Client: My target is a CoA-binding protein from Veillonella montpellierensis, and my binder is a nanobody. Where do they meet?

Target sequence: MTIEEALKKDVVWAVLGATPKENKFGFKLYKRLKSYGYEVYPVNPNAEQVDGDICYSTLTDIPKVVDIVNVVVPEQVGVAAMSECEKLGISTVWLQPGADTDAVINAAKERNINVIIDCVLVQLP

Starting nanobody: QVKLEESGGGLVQAGGSLRLSCAASGRTSSIPFMGWFRQTPGKERELVAAISWSNGRPHYADSVKGRFTISRDNAKSTVYLQMNSLKPEDTAVYYCAAIEDYDSDDYWGPGTQVTVSS

Co-folded model of the target and the binder:
């Protein structure tokens, strides 16, 4: 999946690392995707809601098939998420600045997960 | 606590160059990325360039690709922004930021003015 394909309006997103704190990137990424009309689900085990929407503890808990995961979490969480994506059949991840460590990239490649390294806020101004 | 201090701003003619520096002091380990944002009056801060701290991978806004280069010196905990081929639309206050994970507060410098005259 290319960047152009990921930005089609029928693509279903998850934001792994979404947060209710409005000044943080996890909030801004979630809200930006939502404001552009994407179907998007926030994932954070430490939050019940993000921007007034139900937040899921894990990718597995999302009641919809997710096409792409926007990753904005620490390395250890990002690496673990690649195993969860493989189990769920999620074959594309979008790694935000700071989440694009070699360990996360290698974990994705080992599982045949397509990796996009970019910033949603740059792509959706 | 992390303290950020920008330097290198100023007035420059269109087509010119400036180099911004951002020195970080205090707790700097485990910050996921640092970067430069800019702001013009009446608009929100926008990302200009970022560098992933673990591996030095740069990220750029489309408007600055090919003209700006971000780099780091981990030993000095310093991030640089080399700005070439400057345009009047690059005029803004440039802020250095260290962006934390999850719910931890981000750190911001006080900003430095860059003015590009035609």
């Amino acid at each position: 999946m290319t960047i152009e394909e990921a930005l089609k309006k029928d693509v279903v997103w998850a934001v792994l690392g979404a947060t209710p704190k409005e000044n943080k990137f996890g909030f801004k990424l979630y809200k930006r995707l939502k404001s552009y009309g994407y179907e998007v689900y926030p994932v954070n085990p430490n939050a019940e809601q993000v921007d007034g929407d139900i937040c899921y503890s894990t990718l597995t808990d999302i009641p919809k098939v997710v096409d792409i995961v926007n990753v904005v979490v620490p390395e250890q969480v990002g690496v673990a998420a690649m195993s969860e994506c493989e189990k769920l059949g999620i074959s594309t991840v979008w790694l935000q600045p700071g989440a694009d460590t070699d360990a996360v990239i290698n974990a994705a490649k080992e599982r045949n997960i397509n990796v996009i390294i970019d910033c949603v806020l740059v792509q959706l101004p | 606590q992390v303290k950020l201090e920008e330097s290198g701003g100023g007035l420059v003619q269109a087509g010119g160059s400036l180099r911004l520096s951002c020195a970080a002091s205090g707790r700097t380990s485990s910050i996921p990325f640092m970067g430069w944002f800019r702001q013009t009056p009446g608009k929100e801060r926008e990302l200009v360039a970022a560098i992933s701290w673990s591996n030095g991978r740069p990220h750029y806004a489309d408007s600055v690709k090919g003209r700006f280069t971000i780099s780091r010196d981990n030993a000095k905990s310093t991030v640089y922004l080399q700005m070439n081929s400057l345009k009047p639309e690059d005029t803004a206050v440039y802020y250095c930021a260290a962006i934390e994970d999850y719910d931890s507060d981000d750190y911001w410098g006080p900003g430095t003015q860059v003015t590009v005259s035609s």

Consultant: Mostly on the target's loops. The nanobody's CDR1 and CDR2 face target Pro97, Gly98 and the acidic Asp100 and Asp102, while CDR3 reaches target Lys21, Lys24, Phe25, Val73 and Pro74. Numbering runs sequentially along each chain, with no antibody scheme. All structures and binding changes here are computed predictions, not observations. Each step is compared with the baseline, the best design so far.

Client: Which direction does binding move with Tyr102Phe in CDR3?

Consultant: Downward, by prediction. Tyrosine rests against target Val73 and Pro74; phenylalanine keeps both and adds Val72. Elsewhere, though, binder Arg57, His59 and Asp101 each lose a contact. Removing the hydroxyl may shift how the binder sits. The baseline stays.

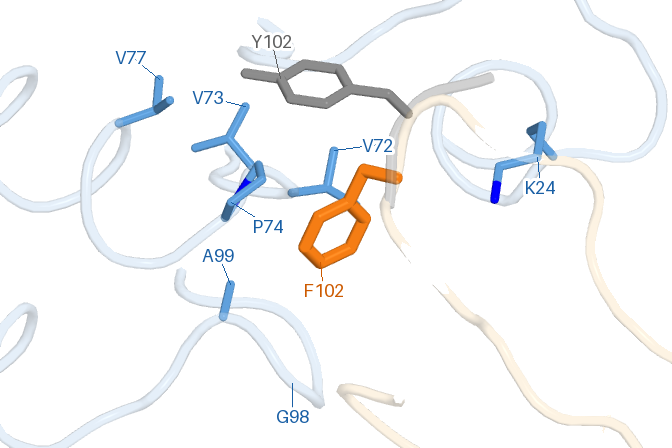
Tyr102Phe, with the old side chain gray, the new one orange and target residues, including Val72, Val73 and Pro74, blue. These views use one predicted model apiece and draw its polar contacts as dashes; some don't hold up in repeat predictions, and the text doesn't count them.

Client: My colleague thinks Phe33Met in CDR1 binds more poorly than the baseline. Is that true?

Consultant: No, it is predicted to bind more strongly. Phenylalanine touches target Phe25, Pro97 and Gly98, and methionine only Pro97, so the contacts alone don't explain the gain. Perhaps a flexible nonpolar chain fits more easily than a rigid ring. Met33 joins the baseline.

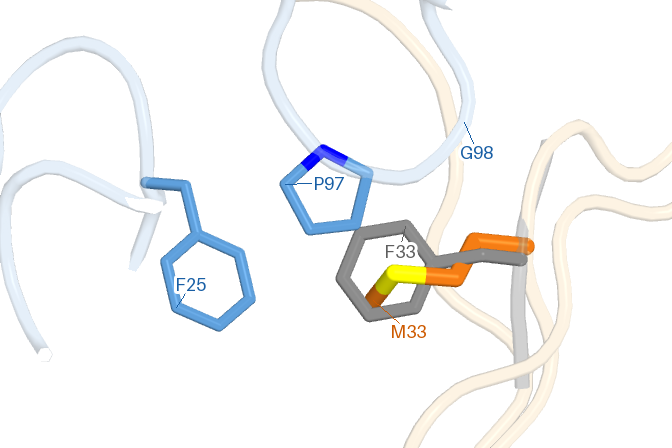
Phe33Met beside target Phe25, Pro97 and Gly98.

Client: Do His59Leu in CDR2 and Ser104Tyr in CDR3 together leave affinity intact?

Consultant: No, predicted affinity drops sharply. Histidine lies against target Pro97 and hydrogen-bonds to Asp100; leucine cannot make that bond and settles against target Asp118, Cys119 and Val122. Binder position 104 keeps its backbone bond to target Lys24. The lost polar contact may matter, but neither replacement is isolated, and both are dropped.

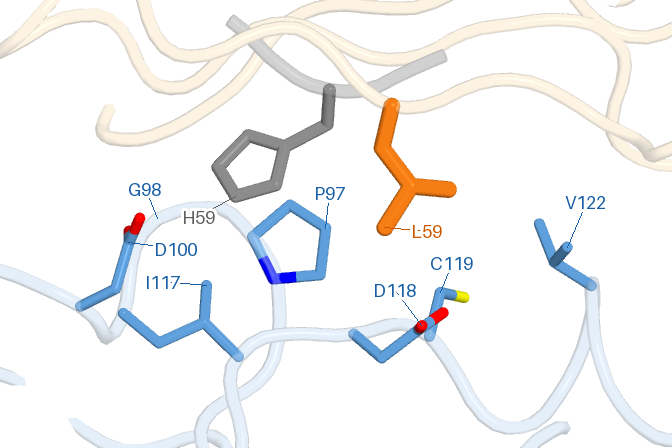
His59Leu near target Pro97, Asp100, Asp118, Cys119 and Val122.

Client: I'm thinking about Ser52Met in CDR2 with Ser104Tyr. Worth it?

Consultant: Probably not; binding is predicted to fall steeply. Binder Ser52 hydrogen-bonds to target Asp100 and the Gly98 backbone. The variant cannot be placed reliably, so its contacts are unknown. Methionine lacks the hydroxyl and may crowd that loop, though the tyrosine could contribute too. Neither is kept.

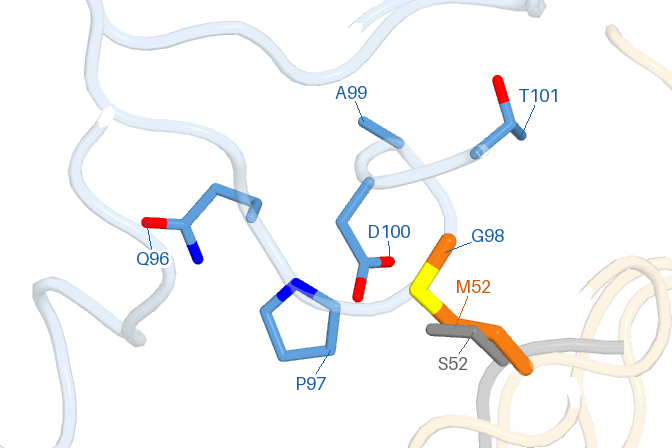
Ser52Met laid onto the earlier design's pose, near target Pro97, Gly98 and Asp100.

Client: Which way does binding go with His59Met plus Ile99Leu in CDR3?

Consultant: Far downward, in the prediction. Methionine keeps target Pro97 and reaches Ile117, Asp118 and Cys119, but gives up the bond to Asp100. Leucine touches target Phe25 just as isoleucine does. Both variants with a nonpolar binder residue 59 thus fare badly, which casts suspicion on it without proof. The baseline stands.

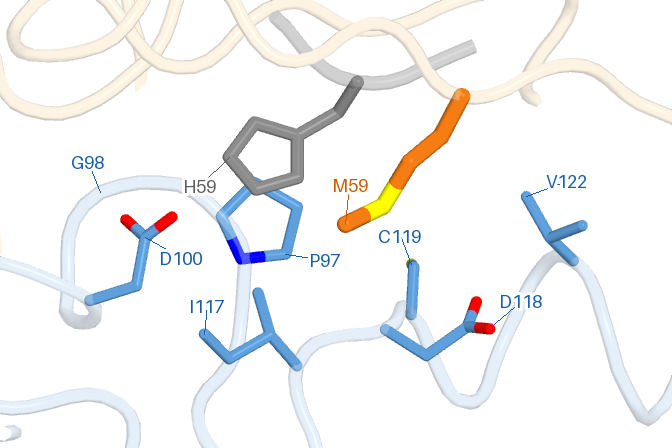
His59Met among target Pro97, Asp100, Ile117, Asp118 and Cys119.

Client: My colleague expects His59Gln alone to weaken binding. Do you agree?

Consultant: Yes, predicted binding is weaker. Glutamine keeps target Pro97, touches Asp118 and bonds to the Ile117 backbone instead of Asp100. Binder Asn55 and Arg57 also let go of target Asp102. Polarity alone seems insufficient, and the ring's shape may count. Histidine stays.

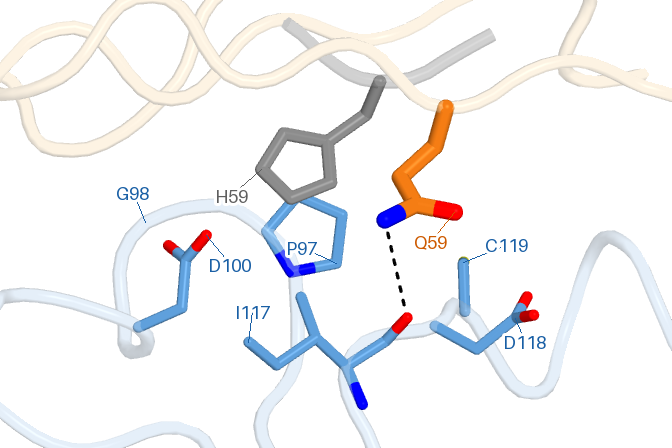
His59Gln with target Pro97, Asp100, Ile117 and Asp118.

Client: With Met33 now in the binder, does Tyr102Phe leave affinity intact?

Consultant: No, computed affinity drops again. Either ring contacts target Gly17, Asn44, Val73 and Pro74, so local contacts offer no explanation. As before, binder His59 loses its bond to target Asp100, and binder Arg57 its salt bridge to target Asp102, suggesting an indirect effect. Tyrosine remains.

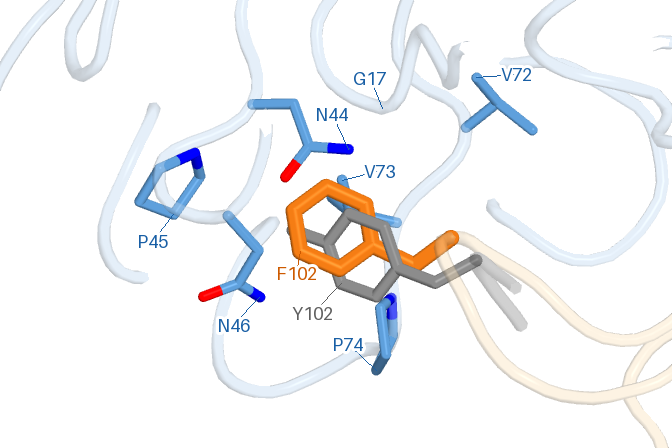
Tyr102Phe against target Gly17, Asn44, Val73 and Pro74.

Client: Is Arg57Lys in CDR2 with Glu100Gly in CDR3 worthwhile?

Consultant: Probably not; a large loss is predicted. Lysine still touches target Ile117 but, despite its charge, loses arginine's salt bridges to Asp100 and Asp102. Glycine only grazes target Lys24, where glutamate makes a backbone hydrogen bond, and binder Asp103 loses its bond to target Thr19. Losing arginine's broad charged group or loosening CDR3 could each be responsible. Neither replacement carries forward.

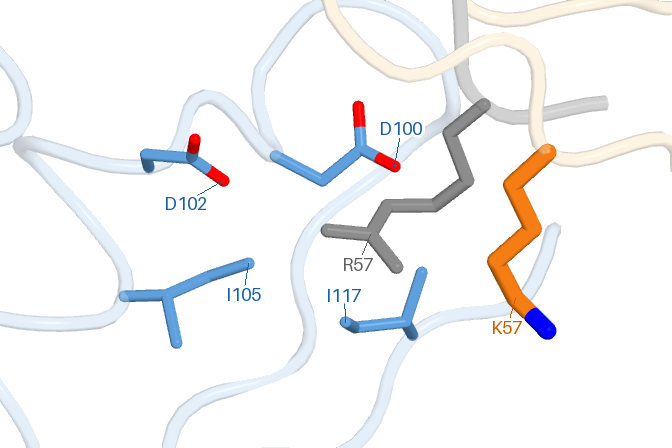
Arg57Lys facing target Asp100, Asp102 and Ile117.

Client: Where does binding move with Glu100Leu and Tyr102Phe together?

Consultant: Steeply downward, as modelled. Leucine has no lasting target contact, so the backbone bond to target Lys24 goes, and phenylalanine holds only target Val73. The fall exceeds that of Tyr102Phe alone, suggesting that leucine adds harm in this pairing. The baseline is unchanged.

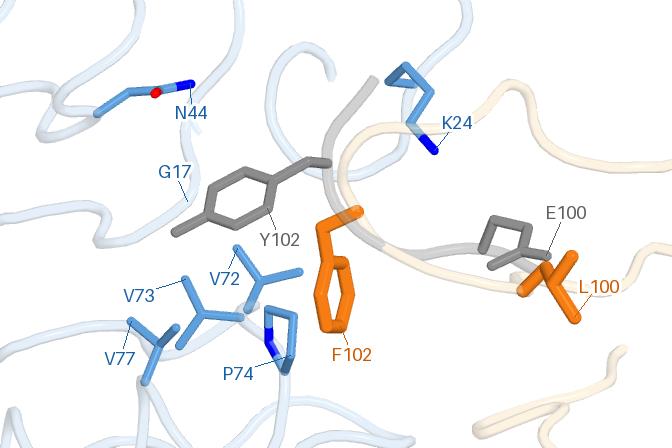
Tyr102Phe and Glu100Leu with target Lys24, Asn44, Val73 and Pro74.

Client: My colleague suspects Ser52Tyr with Arg57Gln binds more poorly. What is your opinion?

Consultant: The prediction agrees, by a wide margin. No dependable bound arrangement emerges, so I can only reason from the old contacts. Tyrosine may be too bulky for serine's place by target Gly98 and Asp100, and neutral glutamine cannot form arginine's salt bridges. Both are set aside.

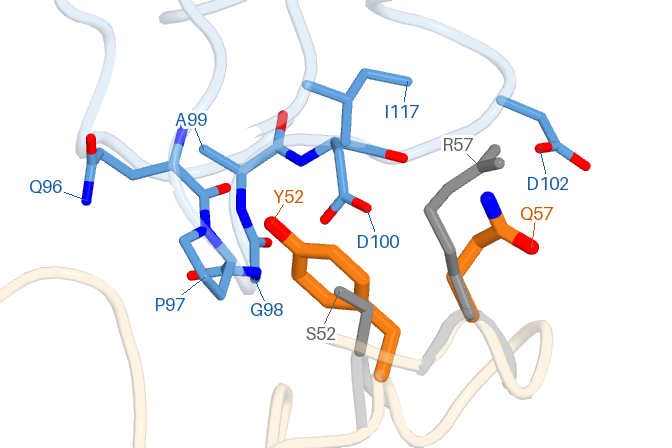
Ser52Tyr and Arg57Gln laid onto the earlier design's pose, near target Gly98, Asp100, Asp102 and Ile117.

Client: Does Glu100Tyr preserve the binder's affinity?

Consultant: Predicted affinity actually increases. Tyrosine keeps the backbone bond to target Lys24, unlike the glycine and leucine variants. Binder Asp101 gains contact with target Val73, while binder Pro32 eases off target Gly98. The new ring has no evident partner, so it may help by shaping CDR3. Tyr100 enters the baseline.

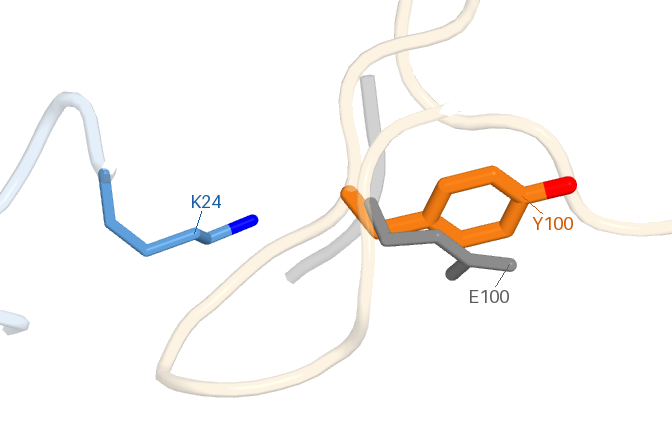
Glu100Tyr next to target Lys24.

Client: I'm considering Asn55Ser in CDR2 with Asp101Asn in CDR3. Worth it?

Consultant: Probably, yes; a gain is predicted. Binder Asn55 bonds to target Asp102 and the Asp100 backbone, whereas serine bonds to the Asp100 side chain. Binder Asn101 stays against target Val73 and Pro74 and adds a bond to the Val72 backbone, plausibly because an amide can donate hydrogen bonds where a carboxylate cannot. Either replacement could deserve the credit, and both are kept.

The gain comes despite binder Arg57 losing target Asp102 and binder His59 losing its bond to target Asp100, so those links cannot by themselves explain the earlier falls.

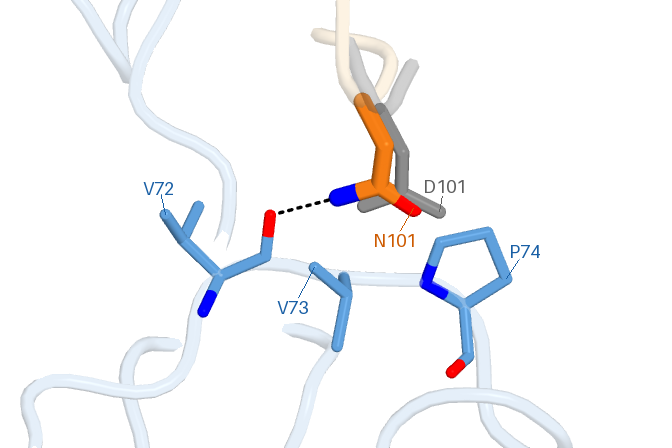
Asp101Asn alongside target Val72, Val73 and Pro74.

Client: Which direction does Asp106Met in CDR3 take binding?

Consultant: Sharply downward, by prediction. Aspartate forms a salt bridge with target Lys24; uncharged methionine lies against target Phe25 and Lys28 instead. Binder Tyr100 and Asn101 also lose their hydrogen bonds, so the charge pair probably anchors much of the loop. Aspartate stays.

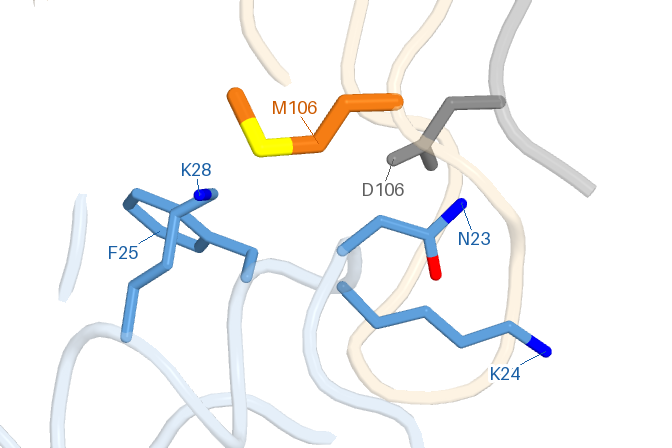
Asp106Met near target Lys24, Phe25 and Lys28.

Client: Is it true, as my colleague thinks, that Ile99Leu with Tyr102Trp binds more poorly?

Consultant: No, predicted binding is comparable. Leucine preserves the contact with target Phe25. Tryptophan covers target Gly17, Asn44, Val73 and Pro74 as tyrosine does, and adds Pro45. There appears to be room for a larger ring, but the pair brings no advantage and is not adopted.

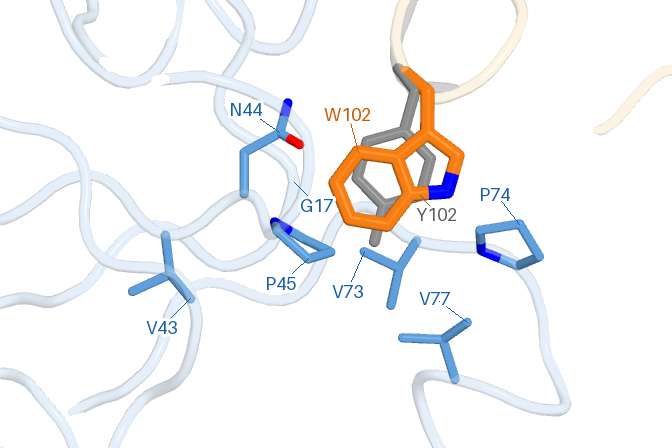
Tyr102Trp against target Gly17, Asn44, Pro45, Val73 and Pro74.

Client: Does Pro32Ile in CDR1 leave affinity intact?

Consultant: No, computed affinity falls a long way. Both residues merely brush target Gly98, which explains little. However, binder Asn101 loses its hold on target Val72, Val73 and Pro74. Proline's rigidity may keep CDR1 in a shape that supports CDR3. Proline is retained.

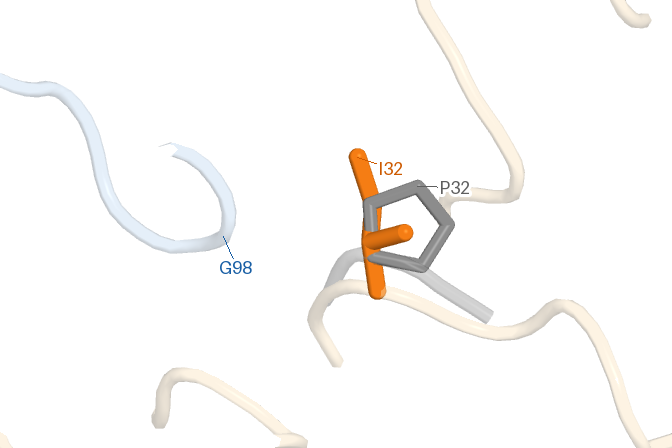
Pro32Ile beside target Gly98.

Client: Which design is best overall?

Consultant: The one carrying Phe33Met, Asn55Ser, Glu100Tyr and Asp101Asn. It is predicted to bind far better than the start, with a confidently modelled interface.

Final nanobody: QVKLEESGGGLVQAGGSLRLSCAASGRTSSIPMMGWFRQTPGKERELVAAISWSSGRPHYADSVKGRFTISRDNAKSTVYLQMNSLKPEDTAVYYCAAIYNYDSDDYWGPGTQVTVSS

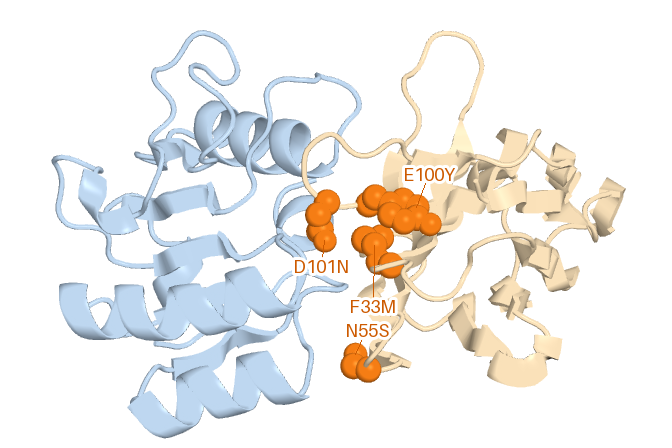
The whole final complex, with the target pale blue, the binder pale orange and side chains that differ from the start as orange spheres.

Client: So what does this target want from a binder?

Consultant: Around target Pro97 and Asp100, the predictions favor a binder with flexible, nonpolar Met33, small polar Ser52 and Ser55, positively charged Arg57 and the ring of His59. The evidence for positions 52, 55 and 57 comes only from paired replacements.

In CDR3, they favor an acidic Asp106 to pair with target Lys24, tyrosine at 100, and an aliphatic residue at 99 against target Phe25. Along target Val72 to Pro74, they favor binder Asn101, adopted together with Ser55, and Tyr102, with tryptophan apparently tolerated.

They argue against replacing binder Pro32 with isoleucine, removing the charge at 106 or putting phenylalanine at 102. Less certainly, they disfavor bulk at 52 or 104, nonpolar chains at 59, and glycine or leucine at 100.